# Editing an antibody Fv against an archaeal DUF211 protein

The target was a DUF211 domain-containing protein from Archaea, or possibly one domain of it. Its binding site consisted mainly of β-strands, mixing hydrophobic and acidic side chains with accessible backbone, beside the start of a helix.

Target sequence: MAKGLIRIVLDILKPHEPTLPYFAKFLSEVNGVEGVNITLMEIDKETENIKVTMQGNDLNFEEISNAIEQYGGSIHSVDEVVAGKTMVEEVTTPQD

Starting Fv: VH: EVQLVESGGGLVQPGGSLRLSCAASGFISDDKGMSWVRQAPGKGLEWVATISASGTSTYYLDSVKGRFTISRDSSKNTLYLQMNSLRAEDTAVYYCAPGGSRRDGYWGQGTLVTVSS VL: DIQMTQSPSSLSASVGDRVTITCKASQNIQLFLAWYQQKPGKAPKTLIYLASKLQTGVPSRFSGSGSGTDFTLTISSLQPEDFATYFCLQGLSFPYTFGQGTKVEIK

The two are predicted to dock like this:
Amino acid sequence: MAKGLIRIVLDILKPHEPTLPYFAKFLSEVNGVEGVNITLMEIDKETENIKVTMQGNDLNFEEISNAIEQYGGSIHSVDEVVAGKTMVEEVTTPQD
Amino acid sequence: EVQLVESGGGLVQPGGSLRLSCAASGFISDDKGMSWVRQAPGKGLEWVATISASGTSTYYLDSVKGRFTISRDSSKNTLYLQMNSLRAEDTAVYYCAPGGSRRDGYWGQGTLVTVSS
Amino acid sequence: DIQMTQSPSSLSASVGDRVTITCKASQNIQLFLAWYQQKPGKAPKTLIYLASKLQTGVPSRFSGSGSGTDFTLTISSLQPEDFATYFCLQGLSFPYTFGQGTKVEIK
Repeated sequence: MAKGLIRIVLDILKPHEPTLPYFAKFLSEVNGVEGVNITLMEIDKETENIKVTMQGNDLNFEEISNAIEQYGGSIHSVDEVVAGKTMVEEVTTPQD
Repeated sequence: EVQLVESGGGLVQPGGSLRLSCAASGFISDDKGMSWVRQAPGKGLEWVATISASGTSTYYLDSVKGRFTISRDSSKNTLYLQMNSLRAEDTAVYYCAPGGSRRDGYWGQGTLVTVSS
Repeated sequence: DIQMTQSPSSLSASVGDRVTITCKASQNIQLFLAWYQQKPGKAPKTLIYLASKLQTGVPSRFSGSGSGTDFTLTISSLQPEDFATYFCLQGLSFPYTFGQGTKVEIK
């Protein structure tokens, strides 16, 4: 039974750019990510603290961390990590 | 600065019960999962239980499952561990800690539980 | 369950030495590894989270590296206050599991 990372909740400090819709879109493009939710927690003169929830199948945290860093984001905490069954080639599909 | 203070430890006979508390100050604990970790005298660290930020998911070490209950009261910034059917092997210092990795994550000072006839 | 194996179990070193402690996971834990320092009679203190990130207030002589299954804690120049036991913890999958600890003795 393979288990992979299916949900994470992150506390991130980032600069004001890119805006939250663009940041969410960028993170949603990371392989395995199926959903991204961002909540603004605090805003300062130069930066903002956001809570990012990511859900998907067999998430790769290193890829997610790299994507966040690419836009100058800093992961302050990992507040929730959920591992569970992943949908891999064991599912019966019409593909042959 | 985050401060965590554990309380409720003491001496109890096998089969007895204790309720541990962990009071948090200086931050909103309802946005973090919380854990209990224990350390038997002269031994290493052992994870005991975790509760999610929302309080809806709980996780336990197999040897305490069914005997211990983790809970939280976010209105009081307090984490609890109800320990029932205590055994000698549960003797340890019990620490509370935030569940997630944080740049300012601190452990409490611990509270001693001794289970002895 | 994921087993965490630390090496060495103990070591002795002089002030100023470079100290390396390793932690090996029985399964891929990505970056979900933390390092803790514990002095006798005291609560553990977080040093490193997410394999390589320094916790607030931790001196820069501490560093963490690794991913997947092999992880390293390095103290670049050992100080007298670094006499302690060090633990790693995997935080990917329940039950969360600690390494058995590495006791660092001065001299």

All structures and binding outcomes described here were computed, and none was measured. Binder residues carry H: for the heavy chain or L: for the light chain, while target residues have no prefix. Numbering runs sequentially along each chain and follows no antibody scheme.

In the starting model, the heavy chain followed a target strand. H:Arg103 and H:Ser101 made backbone-to-backbone hydrogen bonds with His76 and Val78, respectively, H:Arg102 lay against Ser77, and H:Lys32 formed a salt bridge with Asp79. On the light chain, L:Leu31, L:Phe32 and L:Leu50 gathered around Phe61, L:Gln30 hydrogen-bonded to the nearby backbone, and L:Lys53 paired with Glu69.

## H:D31N/H:K32R

The H:D31N/H:K32R candidate was predicted to perform worse than the starting design. In CDR-H1, H:Asp31 had only grazed Asp79, whereas H:Lys32 had packed against it and paired with its charge. Arginine keeps that positive charge, so its bulkier tip may have fitted poorly, but the candidate had no reliable pose and neither edit was tested alone.

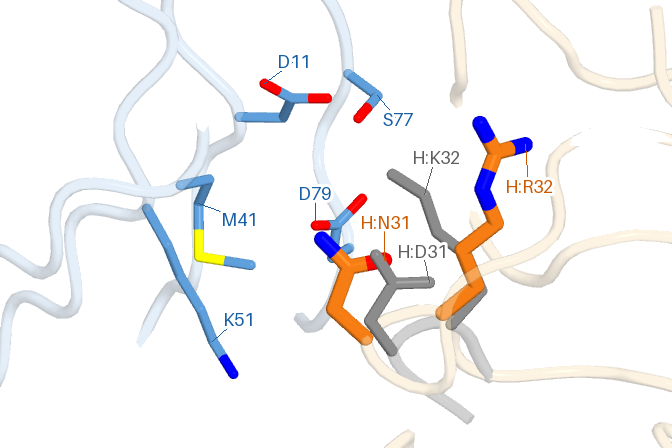
H:K32R and H:D31N near Asp11, Ser77 and Asp79, with old side chains gray, new ones orange and target residues blue. Each close-up shows one of several predicted models, with close polar atoms joined by dashes; a bond that most other predictions lack is treated as absent in the text.

## H:D31S/H:R103Y

The affinity of H:D31S/H:R103Y was estimated to be lower than that of the running best, still the starting design. H:Arg103 in CDR-H3 had rested against His76 and hydrogen-bonded to it, while H:Asp31 made little contact. A rigid ring may have been a poor substitute for the flexible arginine, though the complex was too uncertain to assign blame.

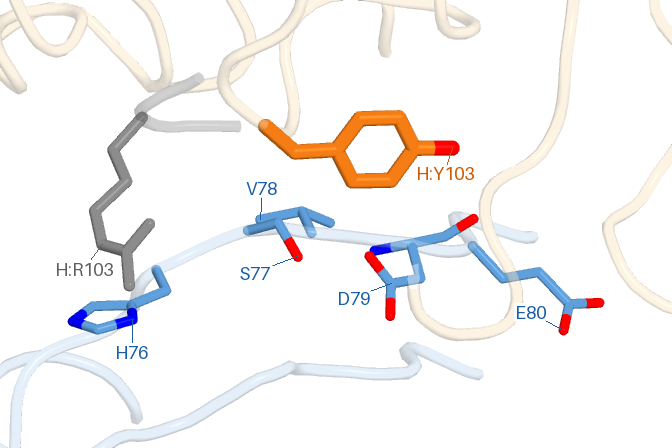
H:R103Y laid onto the earlier design's pose, beside the strand from His76 to Glu80.

## L:Q30E/L:F32L

Next came L:Q30E/L:F32L, modelled as a looser binder than the running best. In CDR-L1, L:Gln30 had bonded to the backbone of Leu59 and Phe61, and L:Phe32 had nestled against Leu5, Phe61 and Val81. No trustworthy pose emerged. Glutamate lacks the amide's hydrogen-bond donor and leucine offers less surface than phenylalanine, so either could have contributed.

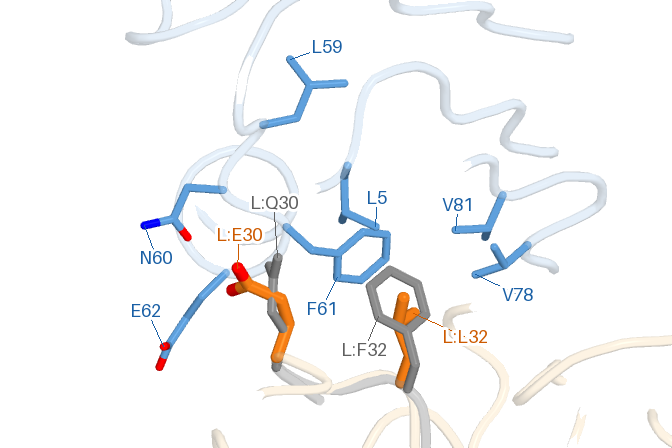
L:Q30E and L:F32L with Leu5, Leu59, Phe61 and Val81.

## H:S52Y

In simulations of the complex, H:S52Y bound far more favorably than the running best and took its place. The CDR-H2 serine had made no lasting contact. Tyrosine lay along Glu80, Val81 and Val82 and hydrogen-bonded to the Val81 backbone, suggesting that its length bridged a gap serine could not.

Elsewhere, H:Ala53 gained a backbone hydrogen bond to Glu80 and L:Leu92 settled against Ala83, while H:Arg103 lost its backbone pairing with His76.

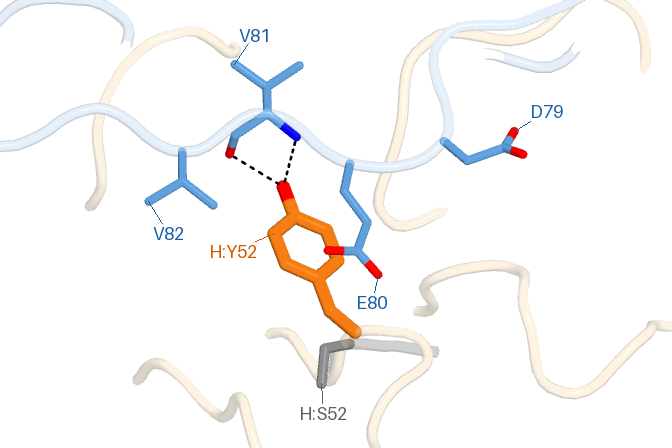
H:S52Y beside Asp79, Glu80, Val81 and Val82.

## H:Y52L

With H:Y52L, predicted affinity decreased relative to the new running best. Leucine still touched Glu80 but gave up the packing against Val81 and Val82, along with the hydrogen bond. A salt bridge that H:Lys32 made with Asp11 in the running best also disappeared. Hydrophobic bulk alone apparently could not replace the tyrosine's reach and hydroxyl.

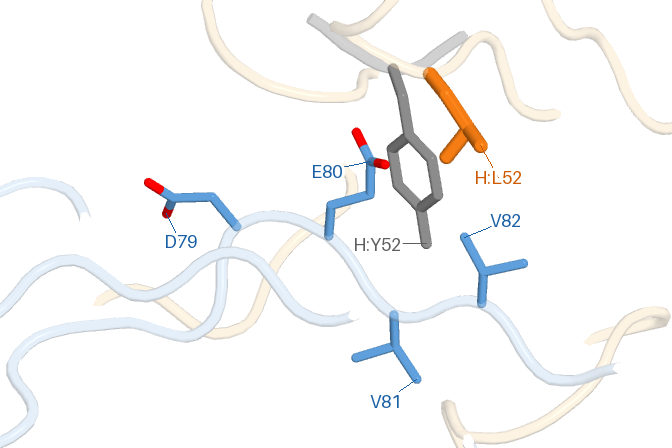
H:Y52L alongside the strand from Asp79 to Val82.

## H:Y52L/H:G100D

Against the target, H:Y52L/H:G100D was predicted to perform far worse than the running best, and it could not be placed with confidence. H:Gly100 in CDR-H3 had skimmed Val78 and Asp79. Since the leucine alone had cost less, the aspartate probably added to the damage, perhaps by bringing a negative charge close to Asp79.

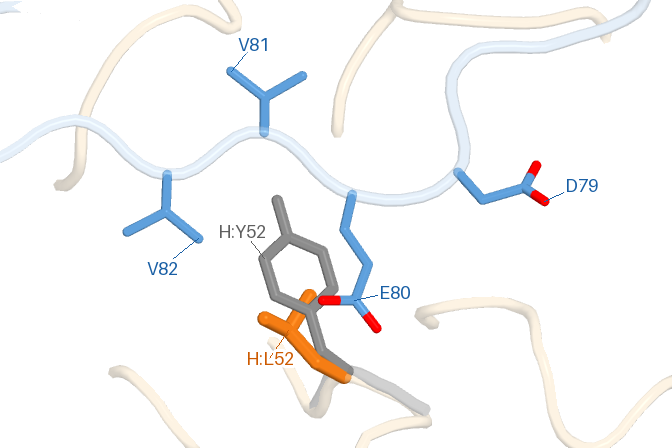
H:Y52L superimposed on the earlier design's pose, with Asp79 through Val82.

## L:Y49L

The estimated affinity of L:Y49L was close to that of the running best. Neither tyrosine nor leucine at this framework position made persistent contact with the target, which probably explains the tolerance. The bond from H:Ala53 to Glu80 dropped out at no evident cost, and the edit was not kept.

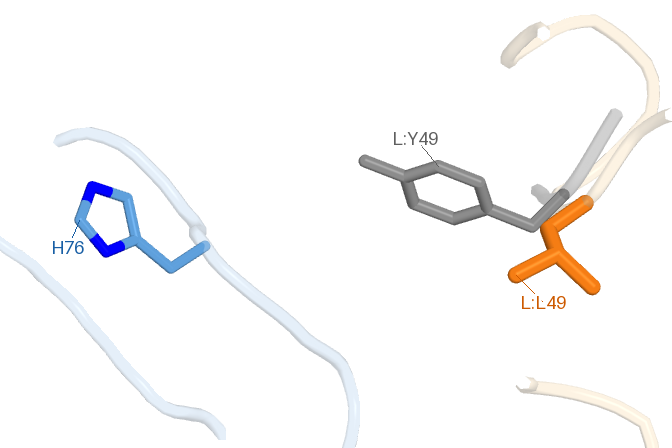
L:Y49L shown with target His76.

## L:L92S

The next candidate, L:L92S, was modelled as a much looser binder than the running best. The CDR-L3 leucine had rested against Leu5 and Ala83, and with serine there was no dependable pose. A small polar side chain presumably left this hydrophobic patch uncovered.

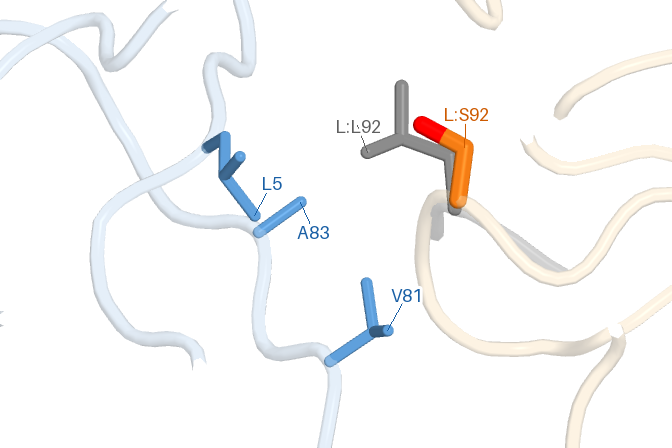
L:L92S laid onto the earlier design's pose, near Leu5, Val81 and Ala83.

## H:R102Y

In the simulated complex, H:R102Y bound about as favorably as the running best. Tyrosine leaned on Ser77 just as arginine had, suggesting that this CDR-H3 contact did not depend on a positive charge. The bond between H:Ala53 and Glu80 was again lost, and the arginine stayed.

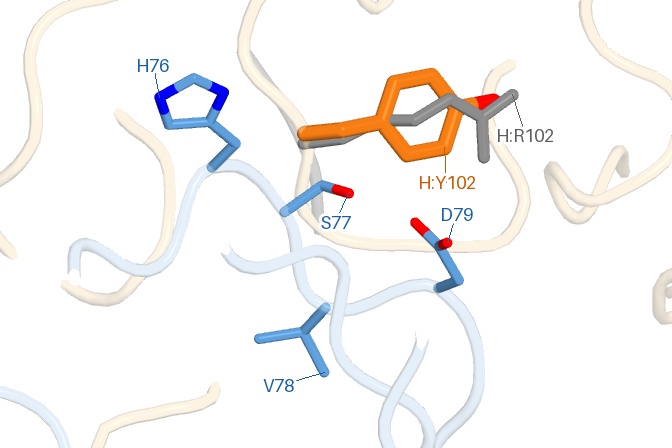
H:R102Y beside His76, Ser77, Val78 and Asp79.

## H:Y59F

With H:Y59F, computed affinity roughly matched the running best. Either ring at this CDR-H2 position only brushed Val82, so the hydroxyl seemed to contribute little to the interface. The edit was not carried forward.

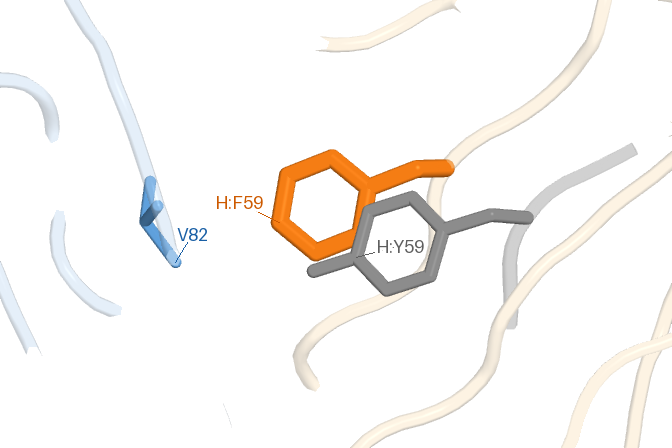
H:Y59F shown with target Val82.

## L:L92F

L:L92F was predicted to perform better than the running best and was carried forward alongside H:S52Y. Phenylalanine preserved the contacts with Leu5 and Ala83 and extended to Lys3 and Gly4, while neighboring L:Ser93 gained a hydrogen bond to Lys3. The progression from serine through leucine to phenylalanine suggested that this patch by the target's N-terminus rewarded a broader hydrophobic surface.

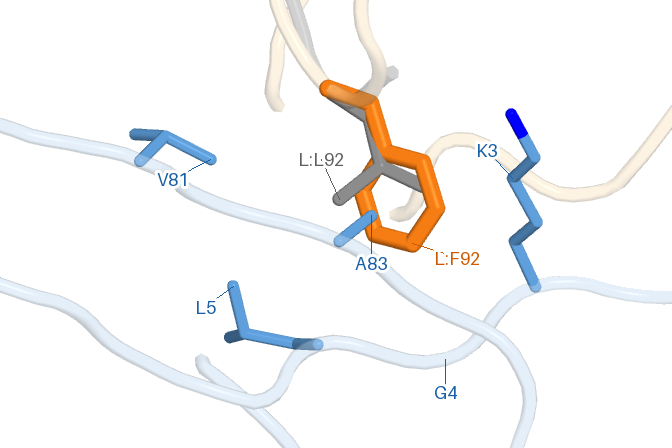
L:L92F with Lys3, Gly4, Leu5, Val81 and Ala83.

## H:G100H

The affinity of H:G100H was estimated to be near that of the updated running best. Glycine's glancing contacts with Val78 and Asp79 gave way to an equally faint one between histidine and Val81, and H:Ser101 gained packing against Val78. There appeared to be room for a side chain, which pointed toward charge as the earlier aspartate's problem. The glycine was retained.

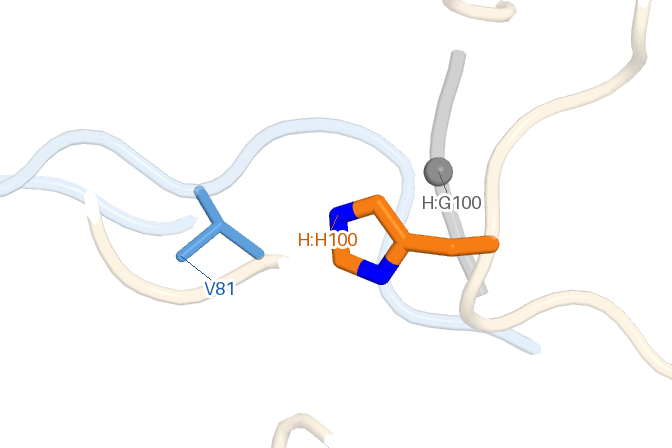
H:G100H near Val81, with the old binder laid onto the new pose.

## L:G91R/L:Y96F

L:G91R/L:Y96F came out of the calculations as a far looser binder than the running best. Both original CDR-L3 residues had lightly touched Val81, and the candidate found no convincing pose. Crowding from an arginine in place of glycine seemed plausible, but its effect could not be separated from the loss of the tyrosine hydroxyl.

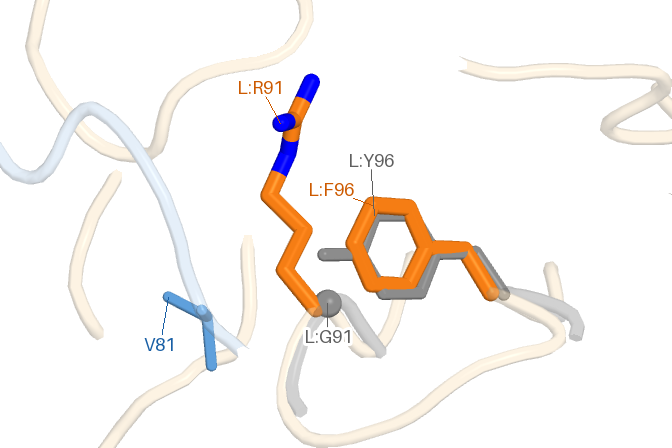
L:G91R and L:Y96F superimposed on the earlier design's pose, beside Val81.

## L:Q30P

In simulations, L:Q30P bound far less favorably than the running best. Glutamine had held the backbone of Leu59 and Phe61, where a target loop enters a helix. Proline cannot donate hydrogen bonds and might also have reshaped CDR-L1. Without a reliable pose, both explanations remained open.

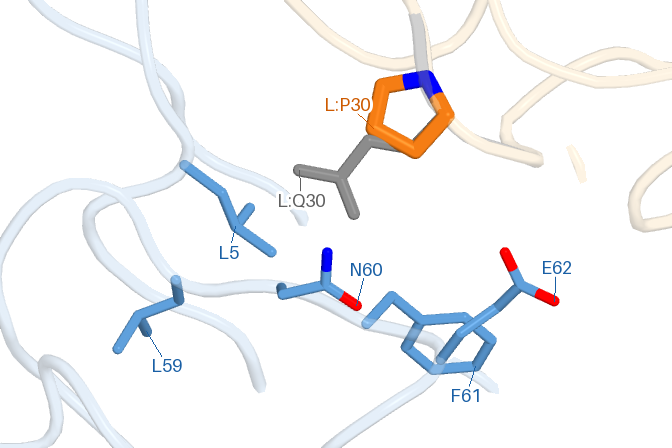
L:Q30P laid onto the earlier design's pose, near Leu59, Asn60, Phe61 and Glu62.

## H:Y52F/L:Y96A

With H:Y52F/L:Y96A, predicted affinity fell far below the running best. H:Phe52 stayed against Glu80 but lacked the tyrosine's packing on Val82 and its bond to the Val81 backbone. L:Ala96 lost the faint contact that L:Tyr96 had with Val81. This fitted an important role for the H:Tyr52 hydroxyl, although removing the light-chain ring could also have been costly.

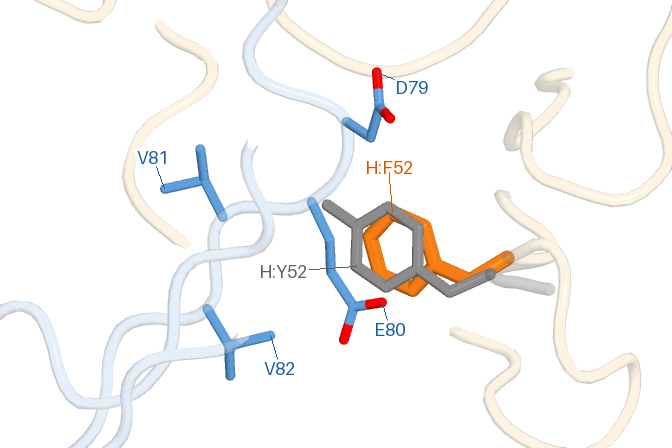
H:Y52F beside Asp79, Glu80, Val81 and Val82.

## H:R103K/L:Y96R

Against the target, H:R103K/L:Y96R was predicted to outperform the running best, and both edits were kept. H:Arg103 by then only grazed His76, and lysine did the same. L:Arg96, however, turned the tyrosine's marginal contact into a hydrogen bond to the Val81 backbone, a job suited to a long, flexible donor. That bond was the likelier source of the gain, though neither edit was tested alone.

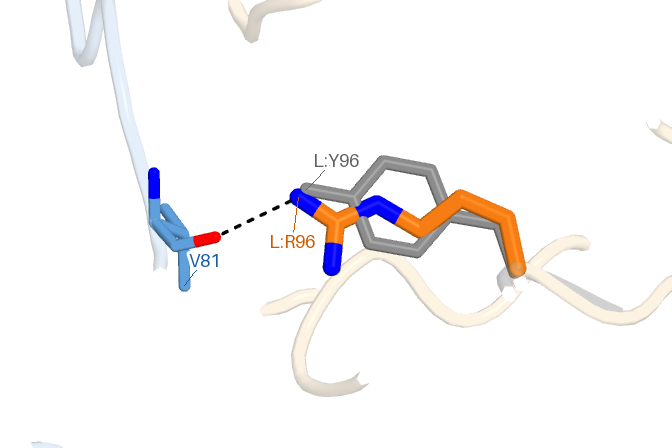
L:Y96R shown with target Val81.

## H:G33R

The affinity of H:G33R was estimated to be far lower than that of the new running best. The CDR-H1 glycine had scarcely met Asp79, whereas arginine hydrogen-bonded to the backbone of Val78 and Asp79. In exchange, H:Lys32 lost a hydrogen bond to Ser77 and H:Ser101 lost its backbone pairing with Val78. The arginine seemed to have displaced interactions worth more than those it added.

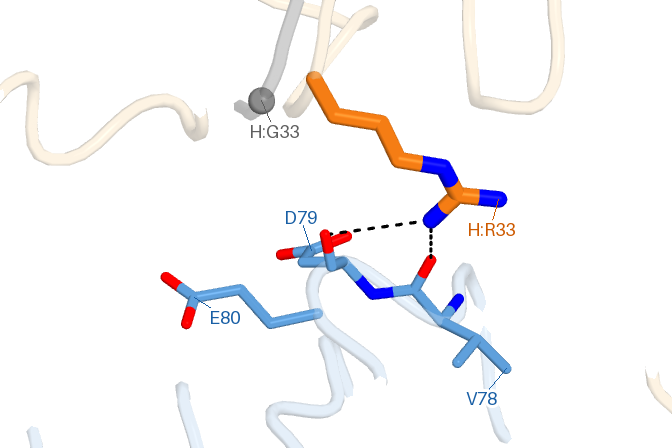
H:G33R beside Val78, Asp79 and Glu80.

## H:Y52K/L:Q30E

H:Y52K/L:Q30E was modelled as a much looser binder than the running best, with no credible pose. The edits replaced two residues that bonded to target backbone, H:Tyr52 at Val81 and L:Gln30 at Leu59 and Phe61. Any attraction between the lysine and Glu80 was apparently too little to compensate, although each edit's share of the loss was unknown.

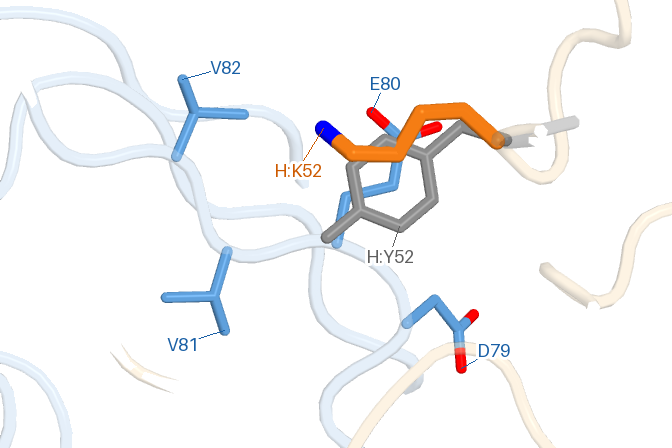
H:Y52K laid onto the earlier design's pose, along Asp79 through Val82.

## The overall best design

The best design carried H:S52Y/H:R103K/L:L92F/L:Y96R. It was predicted to bind far better than the starting Fv, and its interface was modelled with confidence.

Final Fv: VH: EVQLVESGGGLVQPGGSLRLSCAASGFISDDKGMSWVRQAPGKGLEWVATIYASGTSTYYLDSVKGRFTISRDSSKNTLYLQMNSLRAEDTAVYYCAPGGSRKDGYWGQGTLVTVSS VL: DIQMTQSPSSLSASVGDRVTITCKASQNIQLFLAWYQQKPGKAPKTLIYLASKLQTGVPSRFSGSGSGTDFTLTISSLQPEDFATYFCLQGFSFPRTFGQGTKVEIK

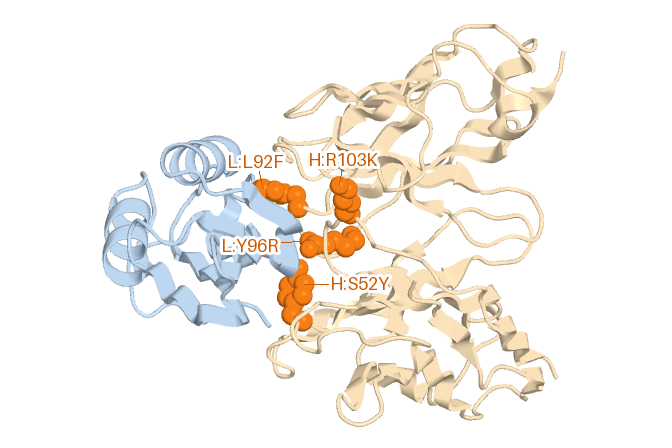
The whole final complex, with the target pale blue, the binder pale orange and side chains that differ from the start as orange spheres.

## What this target wants from a binder

The predictions favored hydrogen bonds to the target's backbone. Tyrosine at H:52 gave the clearest gain, pairing a ring against Glu80 with a bond to Val81. A long donor at L:96 also reached the Val81 backbone, although that arginine's benefit was seen only together with H:R103K. H:Ser101 paired with Val78, and the amide-bearing L:Gln30 held Leu59 and Phe61.

They also favored broad hydrophobic side chains on the light chain. L:Leu31, L:Phe32 and L:Leu50 surrounded Phe61, while L:Phe92 covered Lys3 through Leu5 and Ala83, with L:Gln27, L:Ser93 and the L:Phe94 backbone bonding to Lys3. On the heavy chain, H:Lys32 supplied the positive charge for Asp11 and Asp79. Positions L:49, H:59, H:100 and H:102 each tolerated a substitution without gaining from it.

The models argued against shortening H:Tyr52, putting a small polar residue at L:92 or proline at L:30, and placing an acid at H:100 near Asp79. They also disfavored arginine in place of glycine at H:33, and possibly at L:91. Above all, they favored side chains that reached unused target surface while leaving the pairing with Val78 intact.